# Tuning a minibinder against an SH3b domain-containing protein

The target is an SH3b domain-containing protein from the SAR116 cluster.

Target sequence: MPISTATAQEAKLSVRGSGHPIPRFVTIKFEKANLRAGPGSEYPVLWQYRRLGLPVLVDAEFGVWRKVVDHEGTSGWMRGSLLGLKRNAFVTKGVIKIRAQDNQEARVIAVAERGALLDLETCPKQWCRVAHGDITGWVPRHSIWGIMDGEVIN

Starting binder sequence: MKRYRVGNPIVEEFDLPGGIILMIIWAEGSREESPPLSPEALEASLEILREGENRNPDKALEYLIDRLSARQLRIVLEEFERERARR

Co-folded model of the target and the binder:
Amino acid sequence: MPISTATAQEAKLSVRGSGHPIPRFVTIKFEKANLRAGPGSEYPVLWQYRRLGLPVLVDAEFGVWRKVVDHEGTSGWMRGSLLGLKRNAFVTKGVIKIRAQDNQEARVIAVAERGALLDLETCPKQWCRVAHGDITGWVPRHSIWGIMDGEVIN
Amino acid sequence: MKRYRVGNPIVEEFDLPGGIILMIIWAEGSREESPPLSPEALEASLEILREGENRNPDKALEYLIDRLSARQLRIVLEEFERERARR
């Protein structure tokens, strides 16, 4: 599928909302957050997320509602007030190595398994700096959910 | 209703030879998806750490990281720490 930098479909779906870019990663800022079939409280709840800080991708807005996609490809609508601008990294597969520097020869200082949630600090190039507690280290950008292809976070 | 069973990160810290400190980050409540570590595999893993202890402990550790689940690695490192504490 070709990557679209701005299509008429996406512009049409971006009804005057937050003014933030679409698509963008955001985080769920409550312990429980409903995902609905449509942009309104009259639409049925499809799922309830139970993870504070889970990153989701916003790919459309309608009023105060945001269409989000999670790491499993599940999509639906959430009230924007459930979402924050904090950036997190979420480990979706296997065990990832967290290294002392941004190269594959660097010492491994930690490992994180599927389901781990880390602060996402910077992604200047092919590596992202992540943190949890006293751990700060580097992971390959494609080993995590929470950063878009080509996105730079300095 | 779909519920994500993604627990809070749990961090376990291990002091290893050569001043190496490894931290394991895993999700609270995640289920073990790999087979239990057999006594033979545990002993083989410990031997890798013993052999690497005075040569290249970073490489010995990374070898195990590549082959073990996070939970299996924790078991190996807990036992290795107990061994070292008895010396």
């Amino acid at each position: 599928m070709p990557i679209s930098t701005a299509t008429a479909q996406e512009a049409k779906l971006s009804v005057r909302g937050s003014g933030h870019p679409i698509p963008r990663f955001v985080t769920i800022k409550f312990e429980k957050a409903n995902l609905r079939a449509g942009p309104g409280s009259e639409y049925p709840v499809l799922w309830q997320y139970r993870r504070l800080g889970l990153p989701v991708l916003v790919d459309a807005e309608f009023g105060v509602w945001r269409k989000v996609v999670d790491h499993e490809g599940t999509s639906g609508w959430m009230r924007g007030s459930l979402l924050g601008l904090k950036r997190n990294a979420f480990v979706t597969k296997g065990v990832i190595k967290i290294r002392a520097q941004d190269n594959q020869e660097a010492r491994v200082i930690a490992v994180a398994e599927r389901g781990a949630l880390l602060d996402l600090e910077t992604c200047p190039k092919q590596w992202c700096r992540v943190a949890h507690g006293d751990i700060t280290g580097w992971v390959p950008r494609h080993s995590i959910w929470g950063i878009m292809d080509g996105e730079v976070i300095n | 209703m779909k519920r994500y069973r993604v627990g809070n990160p749990i961090v376990e810290e291990f002091d290893l030879p050569g001043g190496i400190i490894l931290m394991i980050i895993w999700a609270e409540g995640s289920r073990e998806e790999s087979p239990p570590l057999s006594p033979e595999a545990l002993e083989a893993s410990l031997e890798i750490l013993r052999e690497g202890e005075n040569r290249n402990p970073d490489k010995a550790l990374e070898y195990l990281i590549d082959r073990l689940s996070a939970r299996q690695l924790r078991i190996v490192l807990e036992e290795f720490e107990r061994e070292r504490a008895r010396r």

Every structure and outcome here is a computed prediction, and none comes from a binding experiment.

## 1. V6L and I24K

The starting binder is our first reference, the design to beat. Its V6, in strand 1, rests against target R51, F90 and G115, while its I24, in strand 3, touches target V111.

The verdict on V6L with I24K is reduced predicted binding, so the reference stays. This binder cannot be placed reliably on the target. A charged lysine beside the target's nonpolar V111 may be costly, but the larger leucine could also be responsible.

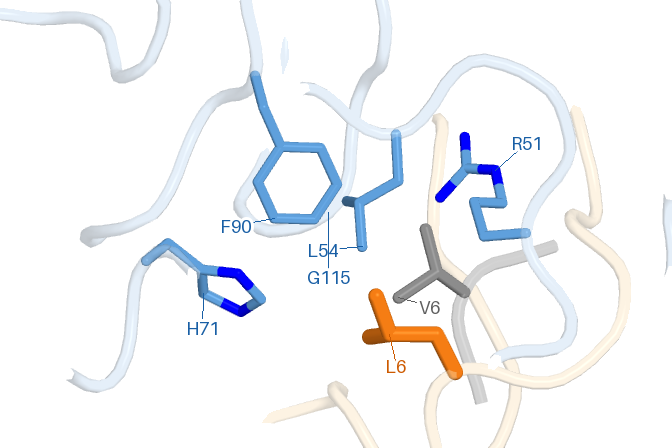
V6L near target R51, F90 and G115, with the old side chain in gray, the new one in orange and target residues in blue. In every panel, a dashed line is a polar contact in that particular model; some don't hold up in repeat predictions, and the text doesn't count them.

## 2. P9Q and E28P

Binder P9, in strand 2, leans on target H132. Binder E28 sits in a loop and makes no lasting contact.

The binder bearing P9Q and E28P is predicted to engage the target far more tightly than the reference does. It becomes the new reference, and both substitutions carry forward.

The binder settles into a shifted position. Q9 hydrogen-bonds to target R51, H132 and the backbone of L117, and lies against A116. P28 meets target R51, and binder V6 now touches target H132 and G133. Glutamine may suit a strand better than proline, which lacks a backbone NH, while proline may steady the loop. Their contributions cannot be separated here.

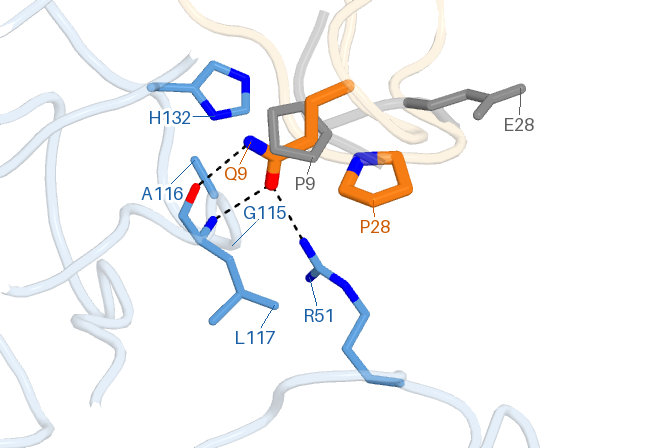
P9Q and E28P with target R51, A116, L117 and H132.

## 3. V6Y and R71K

In the new reference, binder V6 lies against target H132 and G133, while R71, in binder helix 3, has no consistent partner.

With V6Y and R71K present, the binder's modelled hold on the target stays about the same, and neither is kept. Y6 touches the same residues as valine, suggesting room for a ring. K71 forms a salt bridge with target E113, with no evident net benefit.

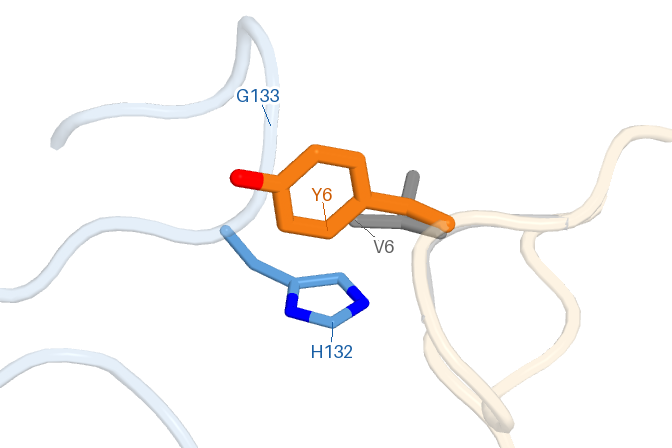
V6Y beside target H132 and G133.

## 4. Q9F and I25S

Binder Q9 hydrogen-bonds to target R51, H132 and L117. Binder I25, in strand 3, pairs its backbone with target V111 and E113 and nestles among A112, L118, H132 and I135.

Here's the takeaway for Q9F with I25S: predicted binding deteriorates sharply. F9 keeps most of its neighbors but no hydrogen bonds. S25 gives up the nonpolar cluster and the backbone pairing, bonding to target E113 instead, and the binder shifts. Serine is probably too small and polar for this patch, though either substitution could drive the loss.

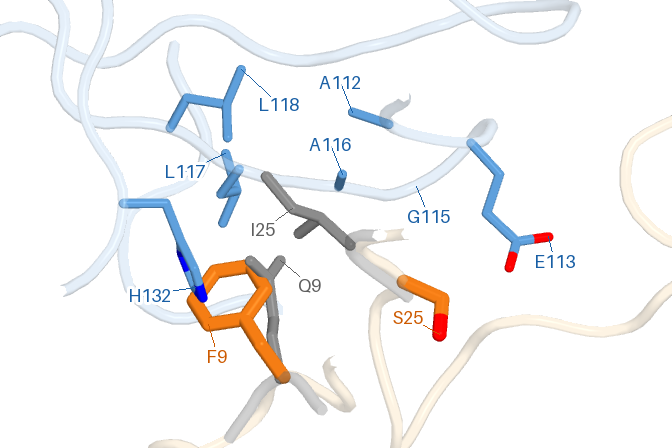
Q9F and I25S with target A112, E113, L117, L118 and H132.

## 5. Q9A and W26Y

This design replaces the binder's hydrogen-bonding Q9 along with its W26, which lies against target E113 from strand 3.

Q9A with W26Y: essentially no change in predicted binding, and no change of reference. A9 only grazes target H132, while Y26 stays on target E113 and binder A27 joins it. The glutamine's hydrogen bonds therefore seem dispensable, unless the tyrosine makes up for them.

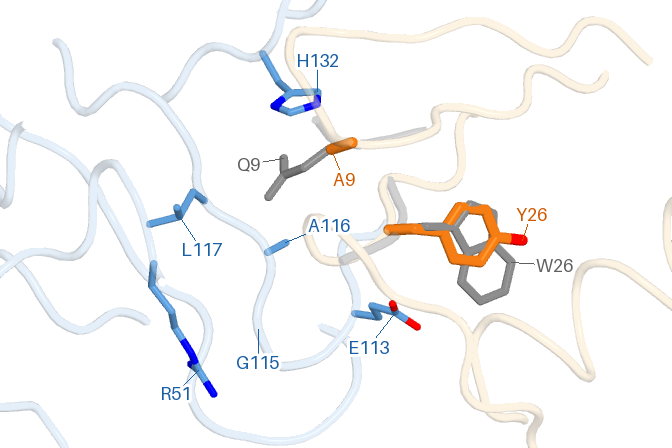
Q9A and W26Y with target R51, E113, L117 and H132.

## 6. Q9E and I21T

Binder Q9 reaches target R51, L117 and H132. Binder I21, in strand 3, only brushes target I109.

The verdict on Q9E with I21T is roughly unchanged binding in the prediction, so the reference stands. E9 forms a salt bridge with target R51 and keeps the bond to the L117 backbone, but loses the one to H132. T21 remains peripheral. Glutamate has nearly the shape of glutamine, which may explain why it is tolerated.

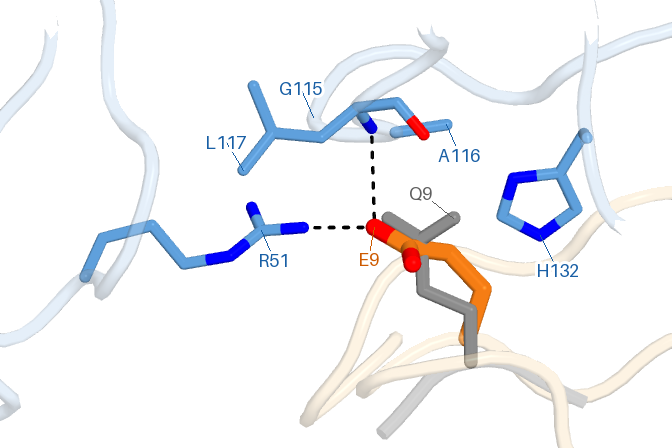
Q9E among target R51, A116, L117 and H132.

## 7. D58M and E62Y

Both positions lie in binder helix 2. D58 touches target R107, while E62 forms salt bridges with target K97 and R99 and contacts V108.

The binder bearing D58M and E62Y is expected to engage the target about as tightly as the reference, which stays. M58 skims target R107 and V108, and binder I65 loses touch with V108. Y62 gives up the salt bridges but lies against target V108 and hydrogen-bonds to its backbone, which may compensate.

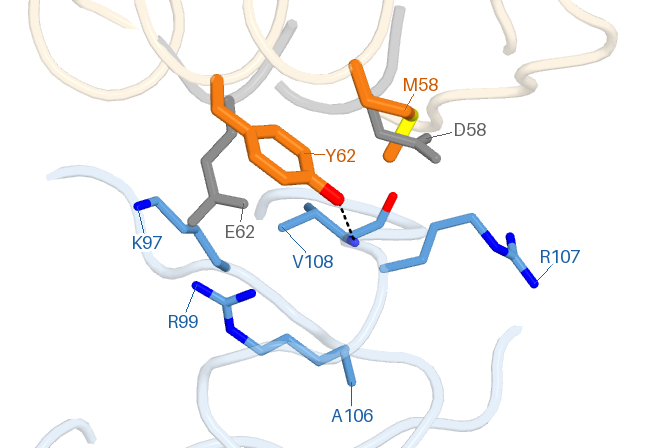
D58M and E62Y with target K97, R99, R107 and V108.

## 8. E62W and L73Y

Binder E62 pairs with the positive target residues K97 and R99. L73, in binder helix 3, makes only glancing contact with target V111.

With E62W and L73Y in place, the binder's predicted hold loosens greatly. W62 touches target V108 without salt bridges or a hydrogen bond, and Y73 remains marginal. Binder D58 and I65 lose their contacts with target R107 and V108, respectively. Either bulky ring might disturb how the helices sit.

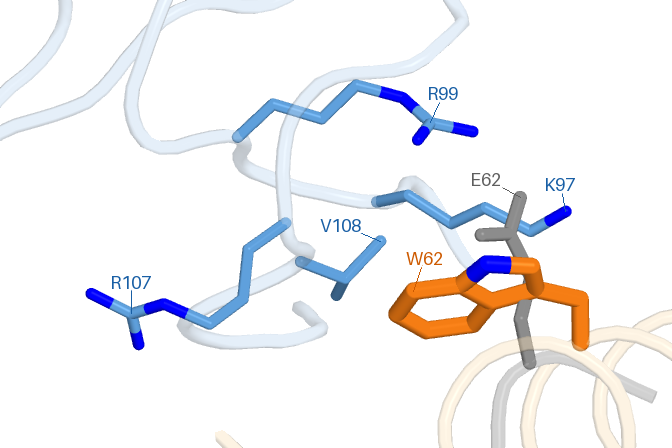
E62W near target K97, R99, R107 and V108.

## 9. Q9R and S30A

Binder Q9 counts target R51 among its hydrogen-bond partners, and S30, in a binder loop, hydrogen-bonds to target E113.

Here's the takeaway for Q9R with S30A: computed binding deteriorates steeply. R9 still bonds to target H132 and the L117 backbone but no longer to R51, and A30 loses the bond to target E113. Repulsion between the new arginine and target R51 is plausible, although the missing serine hydroxyl may also count.

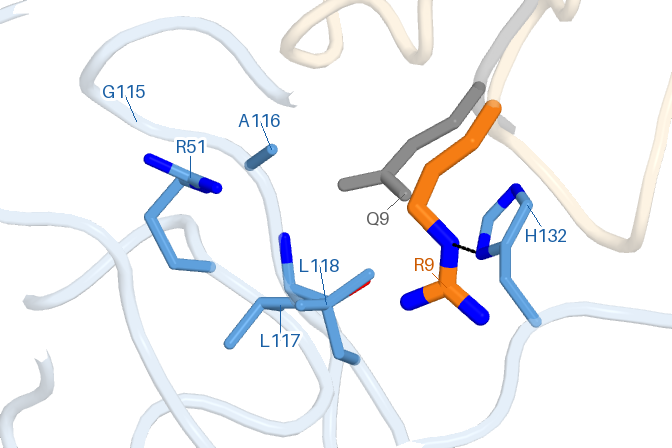
Q9R with target R51, L117 and H132.

## 10. E62Q and R71N

Binder E62 offers its negative charge to target K97 and R99, whereas binder R71 has no regular contact.

E62Q with R71N: a worse binder, by prediction. Q62 trades the salt bridges for a hydrogen bond to the target's V108 backbone, N71 finds no partner, and binder I65 loses contact with target V111. Tyrosine makes the same trade in design 7 without a net penalty, so lost charge alone is an incomplete explanation.

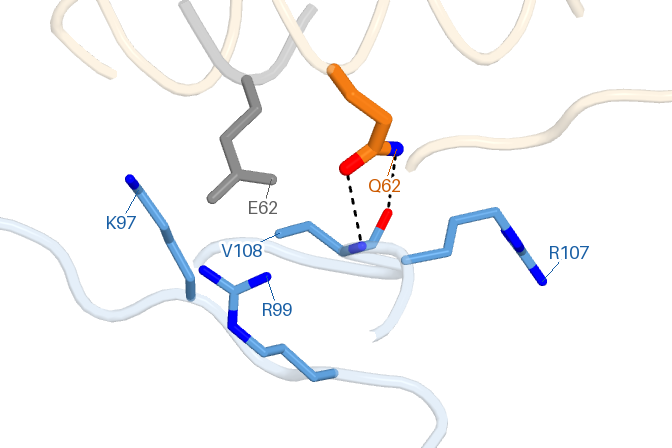
E62Q near target K97, R99 and V108.

## 11. Q9N and I10V

These are neighbors in binder strand 2. Q9 bonds to target R51, H132 and L117, while I10 makes no sustained contact.

The verdict on Q9N with I10V is reduced modelled binding. N9 keeps the bonds to target H132 and L117 but not R51, and V10 stays off the interface. Binder R31 gains a salt bridge with target E113, and binder E32 meets target R114. Since alanine also lacks the R51 bond and is tolerated, these contacts do not readily explain the decline.

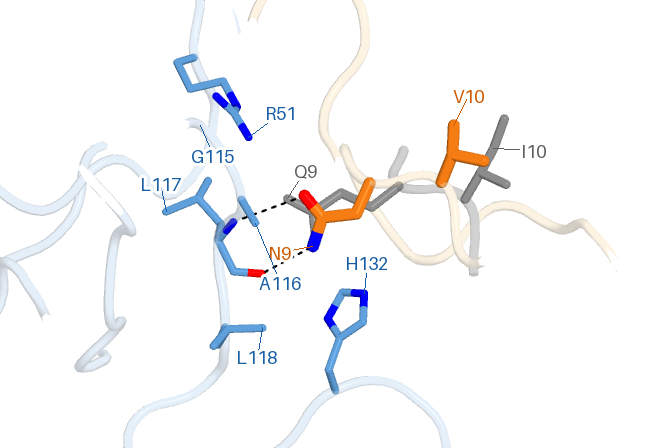
Q9N and I10V with target R51, A116, L117 and H132.

## 12. I25V and P28E

Binder I25 sits among target A112, L118, H132 and I135, and binder P28 rests against target R51.

The binder bearing I25V and P28E is predicted to engage the target far less tightly than the reference does. V25 preserves the backbone pairing but no longer reaches target L118 or I135, and E28 has no stable contact. An underfilled nonpolar patch, a looser loop or both could be the cause.

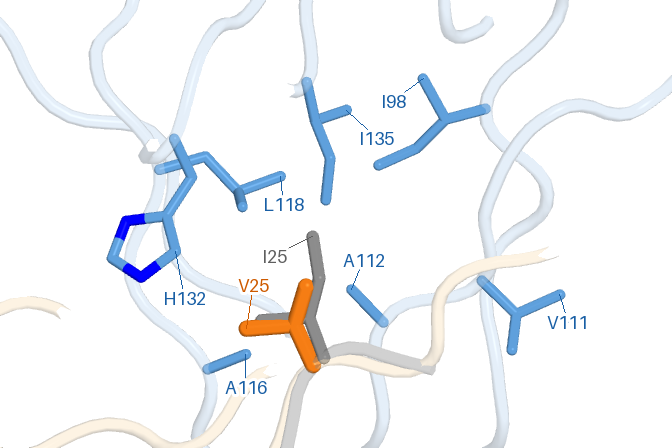
I25V with target A112, L118, H132 and I135.

## 13. Q9V and W26R

Binder Q9 makes polar contacts with target R51, H132 and L117, and binder W26 lies against target E113.

Once Q9V and W26R are present, the binder's hold is expected to loosen greatly. V9 touches target A116, L117 and H132 without hydrogen bonds, and R26 meets target E113 without a salt bridge. Binder N8 gains bonds to target R51 and L52, while binder V6 leaves target G133. Branched valine may fit awkwardly, or the binder may miss its aromatic ring at 26.

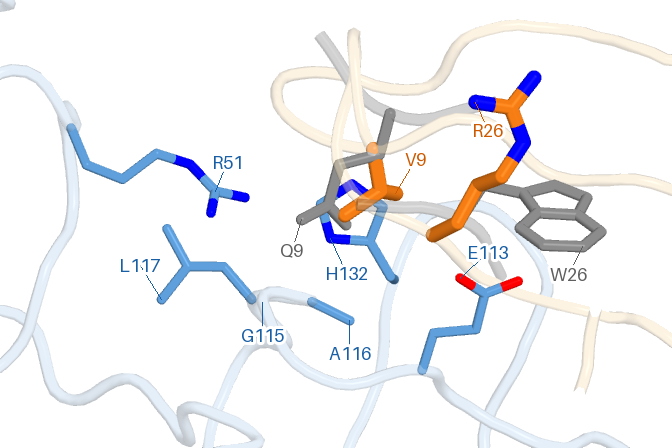
Q9V and W26R with target E113, A116, L117 and H132.

## 14. Q9W and D58I

Binder Q9 lies against target A116, L117 and H132, while binder D58 contacts target R107.

Here's the takeaway for Q9W with D58I: predicted binding deteriorates severely. No dependable arrangement of the complex emerges, so there are no new contacts to interpret. Methionine at 58 is tolerated in design 7, which casts suspicion on the bulky tryptophan without clearing isoleucine.

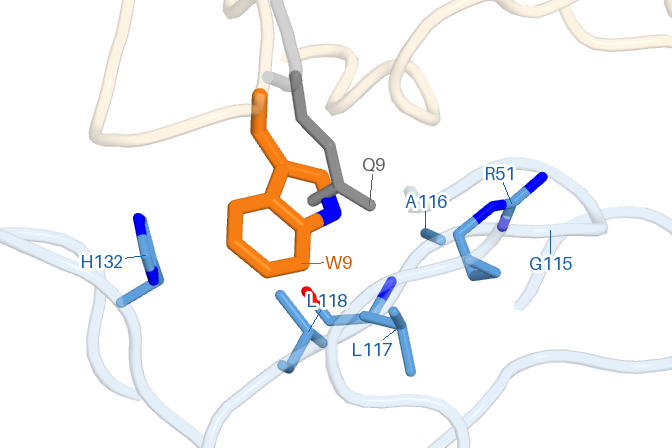
Q9W near target R51, A116, L117 and H132.

## 15. Q9F and A27G

Binder Q9 bonds to target R51, H132 and L117. A27, in the loop after binder strand 3, touches target G115 and bonds through its backbone to target E113.

Q9F with A27G: a far worse binder in the prediction. F9 again makes contact without hydrogen bonds, and G27 keeps its backbone bond but loses target G115. Both designs containing F9 fare badly, suggesting a ring fits poorly here, though glycine could also make the loop too flexible.

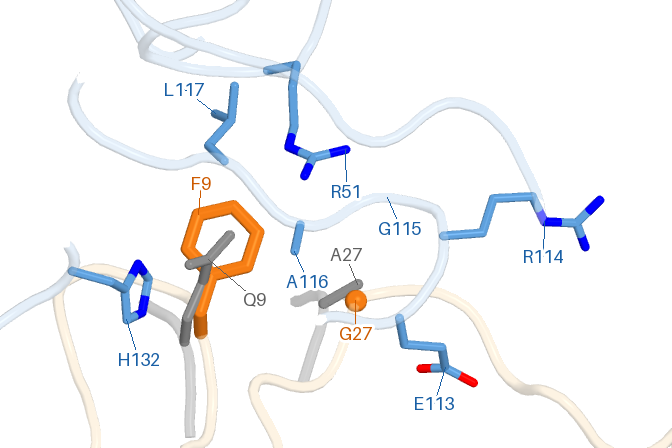
Q9F and A27G with target E113, G115, L117 and H132.

## 16. I25M and A27S

Binder I25 occupies the patch around target L118 and I135, and binder A27 contacts target E113 and G115.

The verdict on I25M with A27S is greatly reduced predicted binding. M25 retains the backbone pairing and all of isoleucine's neighbors, adding target A116. S27 loses the bond to target E113 and only skirts R51 and G115. The cost may lie in that loop or in methionine's flexibility, so touching more residues need not mean a better fit.

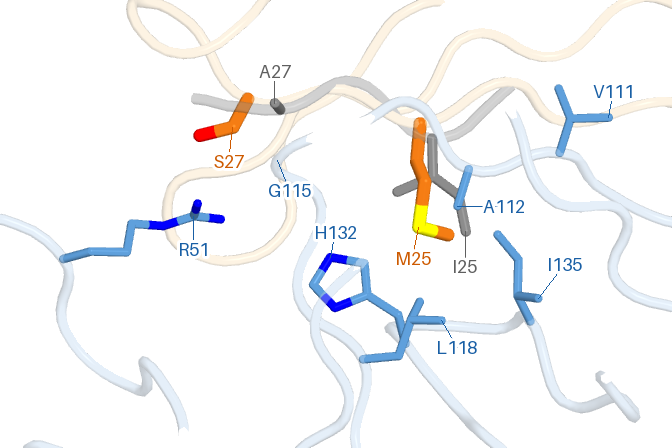
I25M and A27S with target A112, G115, L118, H132 and I135.

## 17. K2R and I21T

Binder K2, in strand 1, has no persistent target contact in the reference, and binder I21 just brushes target I109.

The binder bearing K2R and I21T is predicted to engage the target more tightly than the reference does, and both substitutions are kept. R2 still has no steady partner and T21 remains at the edge of target I109, so the contacts do not explain the gain.

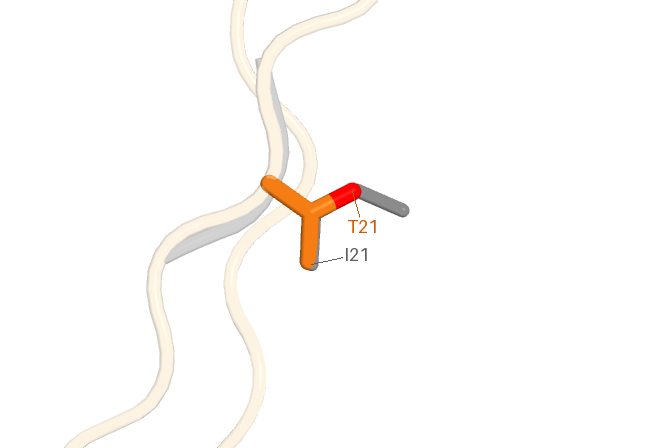
I21T, with no target residue close enough to be drawn.

## What this target wants from a binder

Design 17 ranks best overall. It carries K2R, P9Q, I21T and E28P, has a confidently modelled interface and is predicted to bind far better than the starting binder.

Final binder sequence: MRRYRVGNQIVEEFDLPGGITLMIIWAPGSREESPPLSPEALEASLEILREGENRNPDKALEYLIDRLSARQLRIVLEEFERERARR

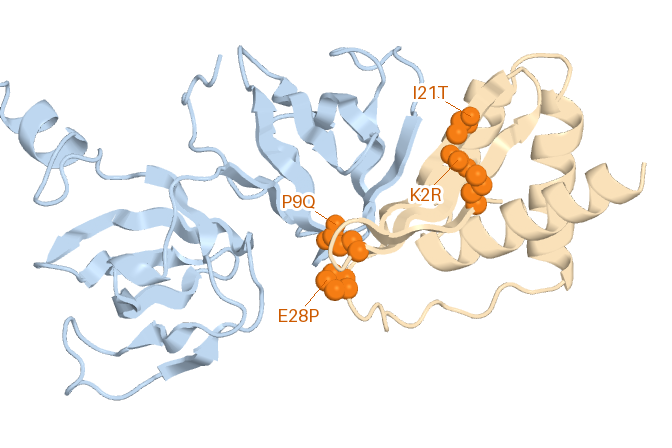
The whole final complex, with the target in pale blue, the binder in pale orange and the side chains that differ from the start as orange spheres.

The predictions favor a binder strand that pairs, through the backbones of M23 and I25, with target I109, V111 and E113. Nonpolar side chains at binder positions 22 to 25 cover target A110, V111, A112 and I135. Isoleucine is favored at 25, followed by an aromatic residue at 26, alanine at 27 and proline at 28.

At binder position 9, facing target R51, L117 and H132, the predictions favor glutamine and tolerate glutamate or alanine. Position 6 accepts valine or tyrosine. In helix 2, binder E62 and D66 complement the positive patch at target K97 and R99, beside the nonpolar binder I65, although a design with tyrosine at 62 does about as well.

The predictions argue against large rings, arginine, valine and, less strongly, asparagine at binder position 9. They also disfavor serine, valine or methionine at 25, and tryptophan or glutamine at 62. Every substitution is tested alongside another, so these preferences are inferences from pairs.